# A minibinder for a Methanosarcina DUF523 protein

The binder covers a surface of the Methanosarcina DUF523 domain-containing protein where helices meet loops, mixing hydrophobic side chains, arginines and exposed backbone. All structures and binding outcomes here are computed rather than measured.

Target sequence: MKKLETYKSPTSPDSFASPENPITPENPAVPRKYTLPEKPETDDSPKEILVLGHCLLNPLARLKGAKPATPVNPKGANIIQLPCPESMYLGMRRREITKDQLDHPSYRRFCRKIFTPLADMLEDLAANGIKLRIIGVPKSPSCGVYITSVGGEPGKSKEFHHNHTPGPGVFMEEIIKELEGRGVEFEIEDAGR

Starting binder, 63 residues: MTVEEIFKKYNTADEIFKFFKEYVKKGDDSYQLFFKYAEKYLSDEETQKLLTKAYYYLYELDQ

Predicted structure:
Amino acid sequence: MKKLETYKSPTSPDSFASPENPITPENPAVPRKYTLPEKPETDDSPKEILVLGHCLLNPLARLKGAKPATPVNPKGANIIQLPCPESMYLGMRRREITKDQLDHPSYRRFCRKIFTPLADMLEDLAANGIKLRIIGVPKSPSCGVYITSVGGEPGKSKEFHHNHTPGPGVFMEEIIKELEGRGVEFEIEDAGR
Amino acid sequence: MTVEEIFKKYNTADEIFKFFKEYVKKGDDSYQLFFKYAEKYLSDEETQKLLTKAYYYLYELDQ
């Protein structure tokens, strides 16, 4: 981090900076520990929002035994994080599960329910010229975009057998249907591509 | 009791799960019908509870 080159004597401890005497490291009216993080500069270009699969920012939500998803470091990006439908529906202690095991009407309604408030927001953002890019979790039975997992049978084998197949996971299917049904345009991909 | 008779008589995941375990212990593959009938007879909340209990139970048996 680059340091400022000059230091000014502090003003009175009880005073605040004015427009004519801006805050600097040499003359703080507010302690530096209260300084907000820098925000990226904005311009007139069309803005984009990344809509991230939950565990791309929160690896602790991943099921036990799954390969770690590559974390996304979205420094400077505008972000909306999706909820983790599997953690919300089955709980944190869940084990390996596949799309065909999750493909139940109740789970799909749950996925739609938890997405609806975000869909409302995304529709409004898109209507105001914001571009949307959805980033899924490859191989996830809920959050995969191009590839998902199928063929598991809980309680049937010590050797958990599953395959990968092209196509979205359950939650991503419901997201795509919802946004398309609203006429919302978006780009979509899996992380690590 | 048949699976459908169970769902006609009981309406909570806890009650129904007791029968689910009996079907699984007997090796009766009809336990899979519990998931179909949950959709037909239970609220989404009770269905979620039942599916969660059933999934964890089946997984623990494979341990």
């Amino acid at each position: 981090m680059k340091k400022l080159e000059t230091y000014k004597s502090p003003t009175s401890p009880d005073s605040f900076a004015s427009p004519e005497n801006p805050i600097t490291p040499e003359n703080p009216a507010v302690p530096r520990k209260y300084t907000l993080p820098e925000k990226p500069e904005t311009d007139d270009s069309p803005k984009e929002i990344l809509v991230l699969g939950h565990c791309l920012l929160n690896p602790l939500a991943r099921l036990k035994g799954a390969k770690p998803a590559t974390p996304v470091n979205p420094k400077g990006a505008n972000i909306i994080q999706l909820p983790c439908p599997e953690s919300m529906y089955l709980g944190m202690r869940r084990r390996e599960i596949t799309k065909d095991q999750l493909d139940h009407p109740s789970y799909r309604r749950f996925c739609r329910k938890i997405f609806t408030p975000l869909a409302d927001m995304l529709e409004d953002l898109a209507a105001n010229g914001i571009k949307l890019r959805i980033i899924g979790v490859p191989k996830s039975p809920s959050c995969g975009v191009y590839i998902t997992s199928v063929g598991g049978e809980p309680g049937k084998s010590k050797e958990f057998h599953h395959n990968h197949t092209p196509g979205p996971g359950v939650f991503m299917e419901e997201i795509i249907k919802e946004l398309e049904g609203r006429g919302v345009e978006f780009e979509i991909e899996d992380a690590g591509r | 009791m048949t699976v459908e008779e169970i769902f006609k008589k009981y309406n909570t995941a806890d009650e129904i799960f007791k029968f689910f375990k009996e079907y699984v212990k007997k090796g009766d593959d009809s336990y899979q019908l519990f998931f179909k009938y949950a959709e037909k007879y239970l609220s989404d909340e009770e269905t979620q509870k039942l599916l969660t209990k059933a999934y964890y139970y089946l997984y623990e048996l494979d341990q």

Each design is made from, and compared with, the best one so far, called the parent. Mutations are always in the binder.

## The target helices and neighbouring loops

Design 1. Binder E39 and D44 form salt bridges with target R109, and E39 also touches target P105. What happens to affinity when E39->L and D44->H are introduced?

Result: Predicted affinity falls sharply, and no reliable binding pose emerges. Removing both acids probably leaves the arginine without a charge partner, though their separate effects are unknown.

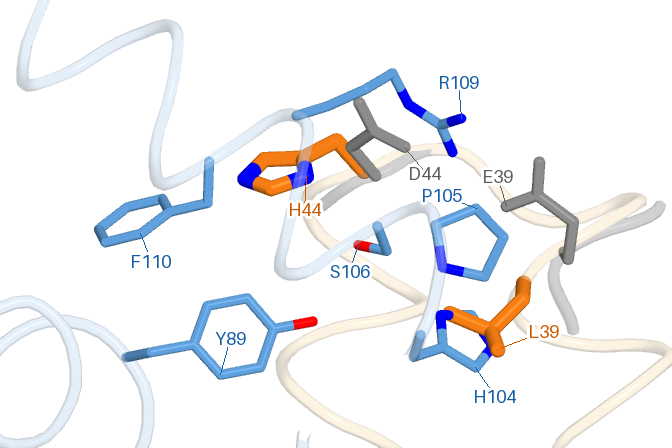
E39->L and D44->H overlaid on the parent's pose near target P105 and R109, with old side chains gray, new ones orange and target residues blue. Throughout, dashed lines are the polar contacts of just the one model drawn; the discussion ignores those that don't recur across predictions.

Design 2. Binder Q48 hydrogen-bonds to the backbone of target M88 and Y89, while binder T52 bonds to that of Y89 and touches target L90. Does the Q48->D, T52->D variant gain or lose affinity?

Result: It loses much of its predicted affinity, and its placement is uncertain. Aspartate cannot donate hydrogen bonds, and burying charge beside these hydrophobic residues is probably costly.

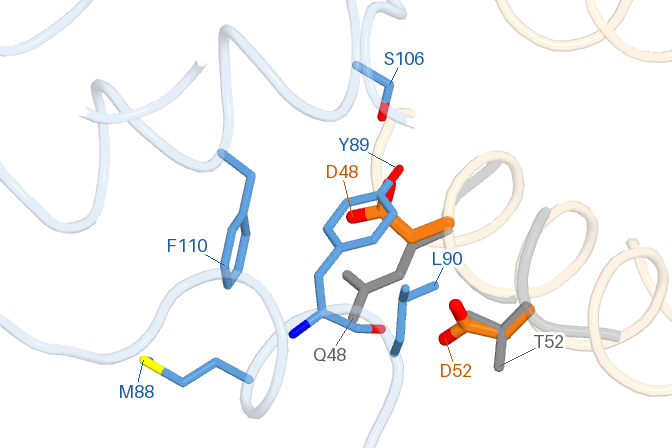
Q48->D and T52->D overlaid on the parent's pose near target M88, Y89 and L90.

Design 3. Binder D44 pairs with target R109, and binder Y59 lies against target R95 and hydrogen-bonds to it. Are D44->E and Y59->Q tolerated without loss of affinity?

Result: Yes, predicted affinity is about unchanged, and the parent stays. E44 keeps the salt bridge and bonds to target S106, while Q59 bonds to the backbone of R95. These similar contacts may explain the similar outcome.

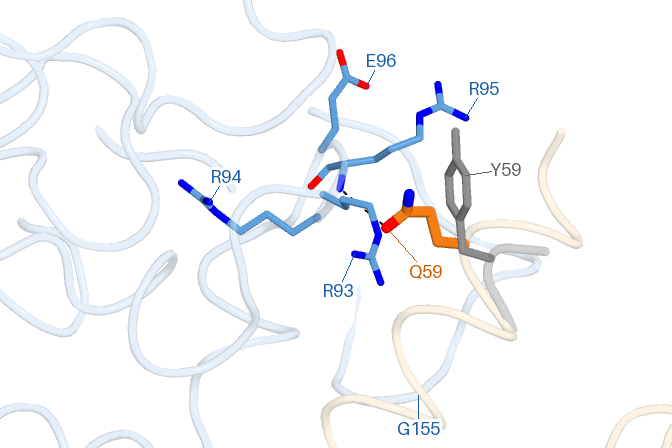
Y59->Q beside target R94 and R95.

Design 4. Binder E39 meets target P105 and R109, and binder L51 rests against target Y89 and H104. Do E39->H and L51->Q make this a weaker binder?

Result: Yes, it is predicted to be far weaker, with no dependable pose. A polar amide may suit the aromatic rings less well than leucine, but the histidine could also be responsible.

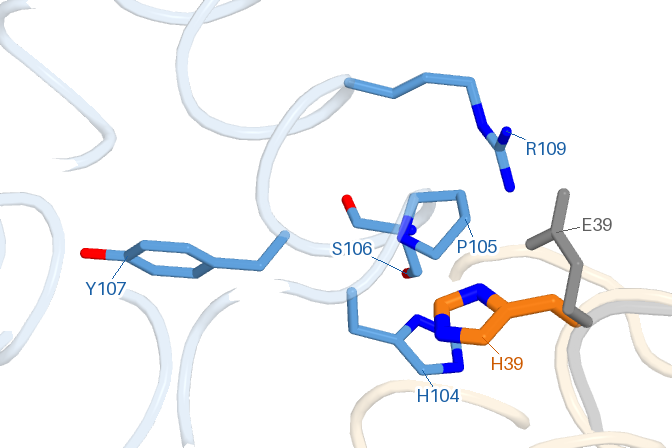
E39->H overlaid on the parent's pose near target P105 and R109.

Design 5. Binder D62 touches target G155 and S157 and hydrogen-bonds to the target backbone at S157 and K158. What happens to affinity with D62->T?

Result: Computed affinity falls steeply, and the binder cannot be placed reliably. Neutral, branched threonine is probably a poor substitute for a carboxylate beside this loop.

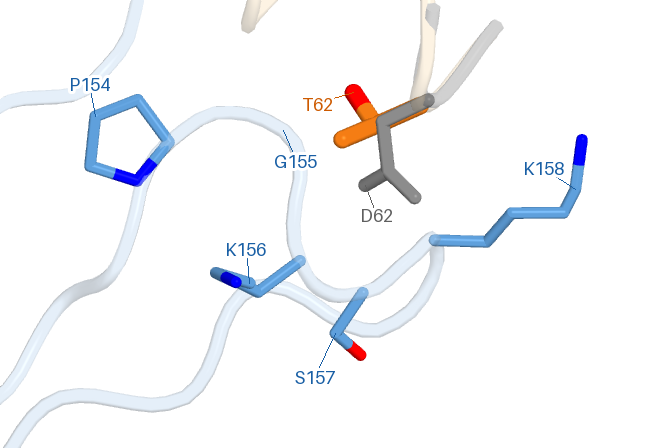
D62->T overlaid on the parent's pose near target G155, S157 and K158.

Design 6. E39->K reverses the charge of a binder residue paired with target R109. Does this variant gain or lose affinity?

Result: It loses heavily in the prediction and has no settled pose. Repulsion between lysine and the arginine is a likely cause.

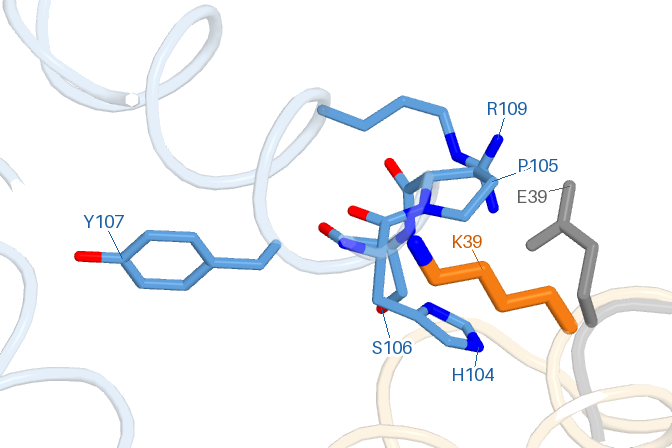
E39->K overlaid on the parent's pose near target P105 and R109.

Design 7. Binder D29 has no lasting target contact, whereas binder E39 meets target P105 and R109. Are D29->K and E39->S tolerated without loss of affinity?

Result: Yes, and predicted affinity even improves greatly, so this becomes the parent. S39 touches target H104, and K29 makes no regular contact. Binder F35, D44 and Y56 gain contacts with target P154, S106 and R94 respectively, while binder Y55 loses its bonds to the target backbone. The E39 salt bridge thus appears dispensable. Small serine may let the helices settle better, but neither mutation can be credited alone.

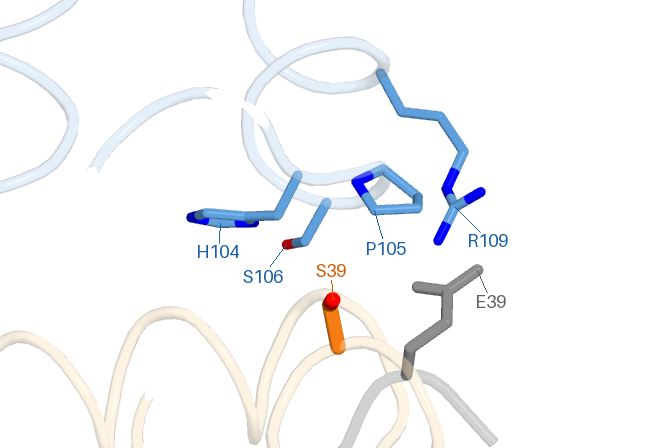
E39->S beside target H104, P105 and R109.

## The binder's fourth helix

Design 8. Binder Y59 now lies against target R94 and R95 and bonds to the backbone of R95. Does Y59->L make this a weaker binder?

Result: Yes, it is predicted to be weaker. Leucine still touches R95 but lacks tyrosine's hydroxyl and flat ring, which probably suit this arginine-rich loop better.

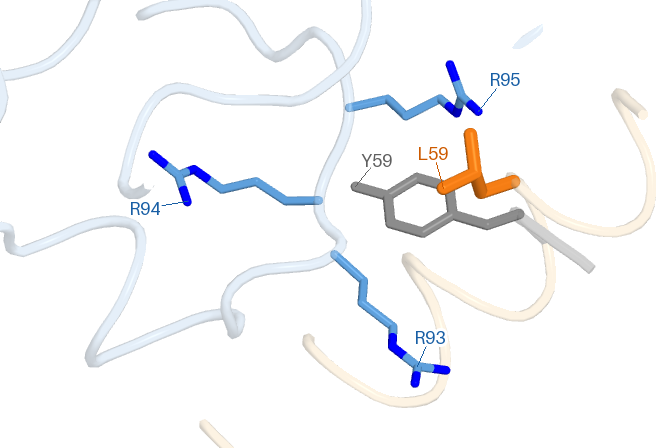
Y59->L beside target R93, R94 and R95.

Design 9. Binder Q48 touches target Y89 and bonds to its backbone, and binder Y56 does likewise with target L90, R93 and R94. What happens to affinity with Q48->Y and Y56->N?

Result: Predicted affinity falls sharply, leaving no trustworthy pose. Tyrosine may crowd position 48, and asparagine may be too short to reach the backbone from position 56.

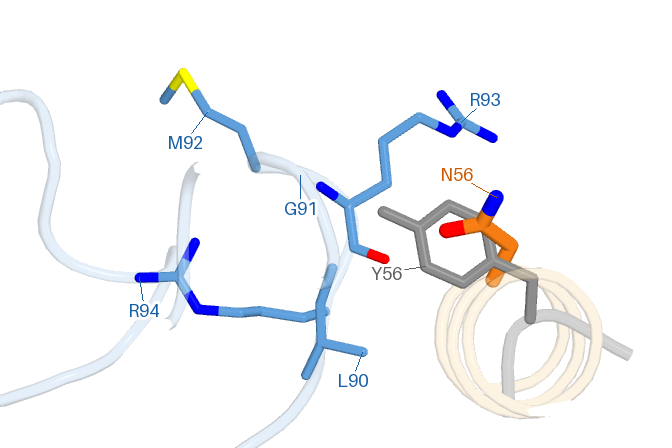
Y56->N near target L90, R93 and R94.

Design 10. Binder Q32 only grazes target E153, while binder D44 touches target S106 and pairs with target R109. Does the Q32->N, D44->Y variant gain or lose affinity?

Result: It loses a great deal of computed affinity, and its pose is unresolved. Trading the salt bridge for a bulky ring seems the likelier cause, although Q32->N may contribute.

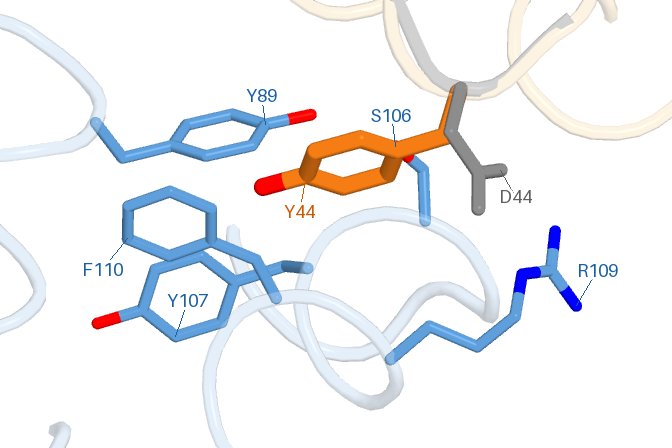
D44->Y overlaid on the parent's pose near target S106 and R109.

Design 11. Binder Q48 and Y59 bond to the target backbone at Y89 and R95 respectively. Are Q48->R and Y59->L tolerated without loss of affinity?

Result: No, much of the predicted affinity is lost, along with any clear pose. Y59->L alone costs less, which suggests that arginine adds harm, perhaps through its length or its charge on an arginine-rich surface.

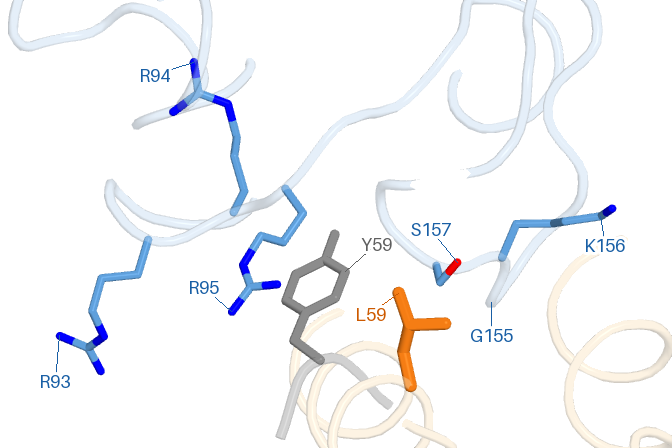
Y59->L overlaid on the parent's pose near target R94 and R95.

Design 12. D44->E lengthens the binder acid that meets target S106 and R109. Does it make this a weaker binder?

Result: Yes, it is predicted to be far weaker. The salt bridge survives, but the S106 contact goes, binder S39 leaves target H104, and binder Y56 loses its bonds to the backbone of target L90 and R93. The extra length may shift the binder. Design 3 tolerates this mutation in another parent and alongside Y59->Q, so its cost seems to depend on context.

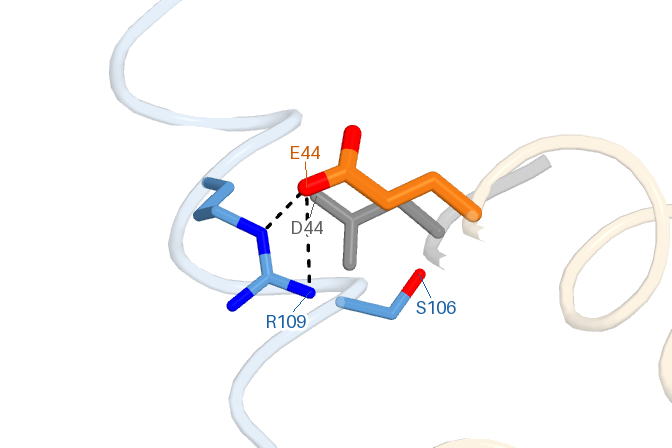
D44->E beside target S106 and R109.

Design 13. Binder Q48 bonds to the backbone of target Y89, and binder D62 now only brushes target S157 and K158. What happens to affinity with Q48->M and D62->G?

Result: Modelled affinity falls. M48 nestles against target Y89 and F110, and the backbone of G62 bonds to target R95. Binder positions 48 and 56 both lose their bonds to the target backbone, which may outweigh the new contacts.

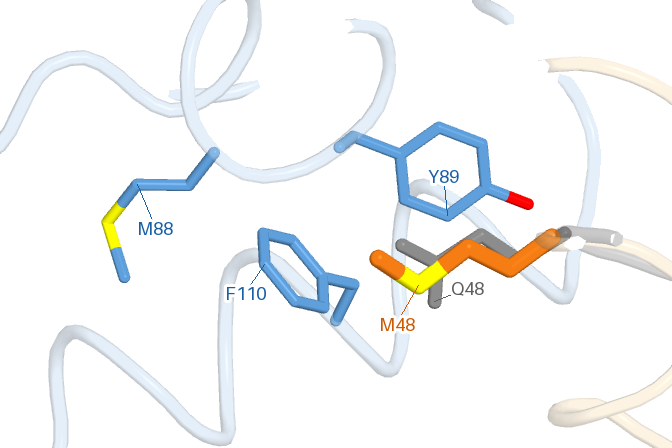
Q48->M beside target M88, Y89 and F110.

Design 14. D44->K puts a positive charge where the binder pairs with target R109. Does this variant gain or lose affinity?

Result: It suffers a large predicted loss, with no convincing pose. Attraction to the arginine presumably turns into repulsion.

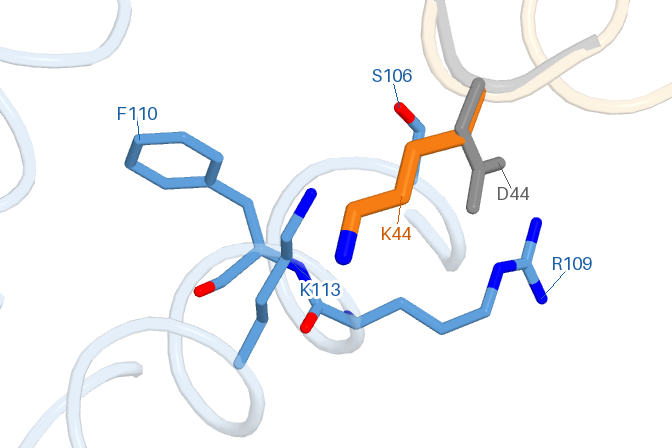
D44->K overlaid on the parent's pose near target R109 and K113.

Design 15. Binder D62 has only slight contact with target S157 and K158. Is D62->L tolerated without loss of affinity?

Result: No, predicted affinity drops steeply, and the pose becomes uncertain. Such light contacts do not explain the loss, though a negative charge may be useful near target R95 and K158.

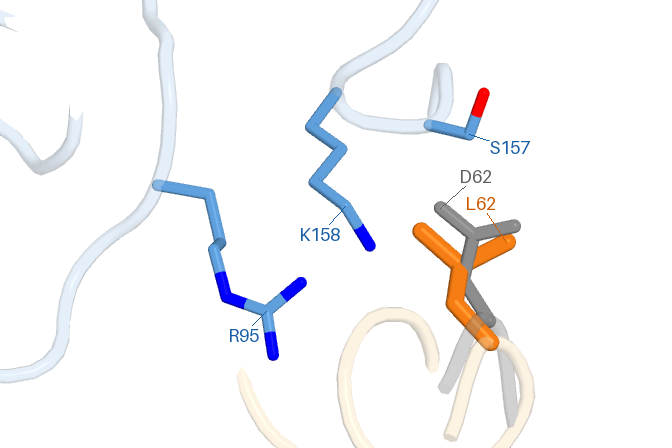
D62->L overlaid on the parent's pose near target R95, S157 and K158.

Design 16. D44->L replaces the binder acid beside target S106 and R109 with a hydrophobic side chain of similar shape. Does it make this a weaker binder?

Result: Yes, it is computed to be far weaker and cannot be placed with confidence. Shape alone apparently cannot replace the charge pairing.

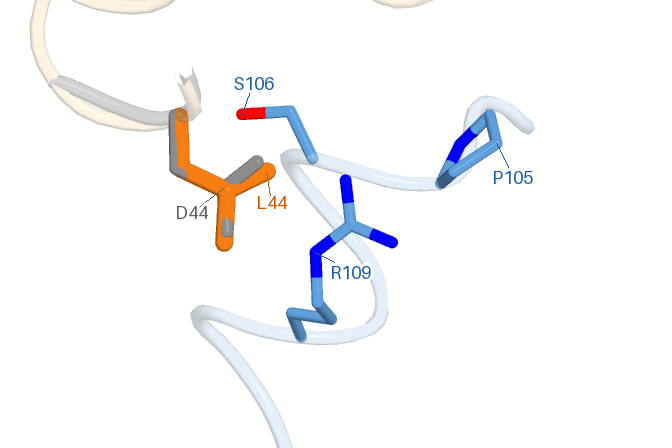
D44->L overlaid on the parent's pose near target S106 and R109.

## The binder's third helix and the target's P154 loop

Design 17. Binder Q32 makes glancing contact with target E153. What happens to affinity when Q32->V is introduced?

Result: Predicted affinity rises, and this becomes the parent. V32 lightly touches target P154, and binder Y55 gains contact with target L90. A compact nonpolar residue may suit the proline, though these small changes explain the gain only in part.

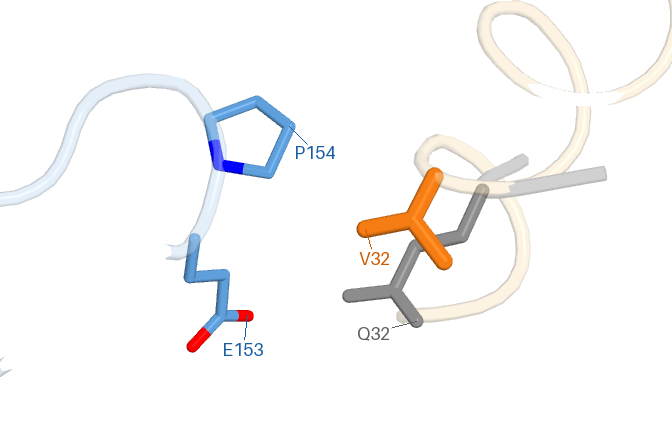
Q32->V beside target E153 and P154.

Design 18. Binder F35 rests against target P154, and binder E60 forms a salt bridge with target R93. Does the F35->V, E60->D variant gain or lose affinity?

Result: It loses predicted affinity. V35 touches target H104 instead, and D60 has no persistent contact. Both side chains are probably too short for their former partners, and either could account for the loss.

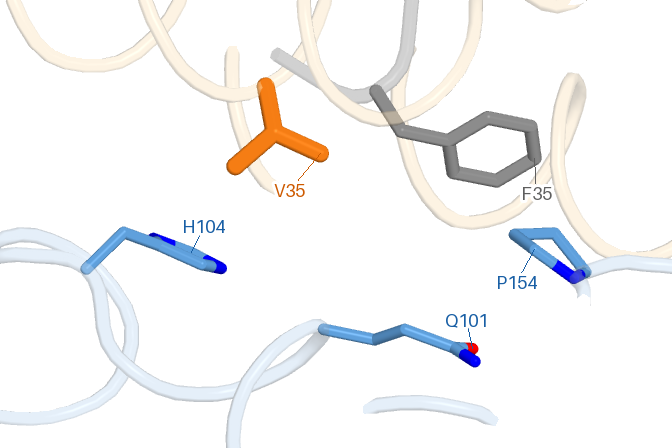
F35->V beside target Q101, H104 and P154.

## The whole interface

The best design is design 17, carrying D29->K, Q32->V and E39->S. It is predicted to bind far better than the start, with a confidently modelled interface.

Final binder: MTVEEIFKKYNTADEIFKFFKEYVKKGDKSYVLFFKYASKYLSDEETQKLLTKAYYYLYELDQ

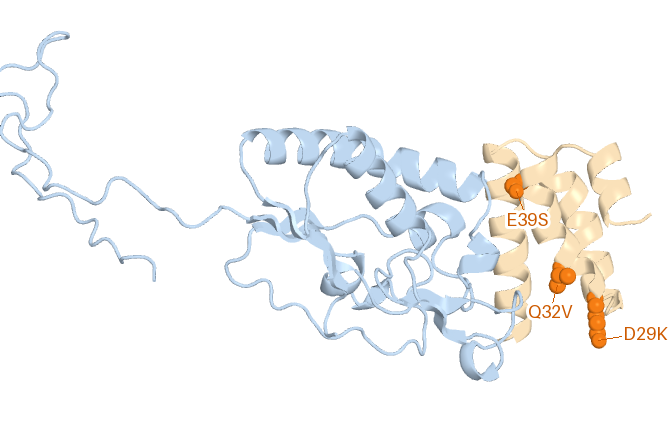
The final complex, with the target pale blue, the binder pale orange and the side chains changed by D29->K, Q32->V and E39->S as orange spheres.

The predictions favor an interface carried mainly by the binder's fourth helix. At one end, they favor a short acid, binder D44, against target S106 and R109. In the middle, they favor neutral hydrogen-bond donors, binder Q48 and T52, facing the backbone of target Y89. Hydrophobic packing lies alongside, with binder L51 against target H104 and binder Y55 against target L90, I97 and P154. At the other end, the target's R93 to R95 loop is met by tyrosines and acids: binder Y56, Y59, E60 and D62.

On the binder's third helix, the predictions favor compact V32 and aromatic F35 near target P154, and small S39, tested only together with K29, near target H104. Single mutations support the preferences at binder positions 32, 44, 59 and 62; the others rest on paired mutations or contacts alone.

The predictions disfavor lysine facing target R109, leucine at binder position 44, 59 or 62, and threonine at 62. They also suggest avoiding charge at binder positions 48 and 52, and caution against lengthening the acid at 44, even when its salt bridge survives.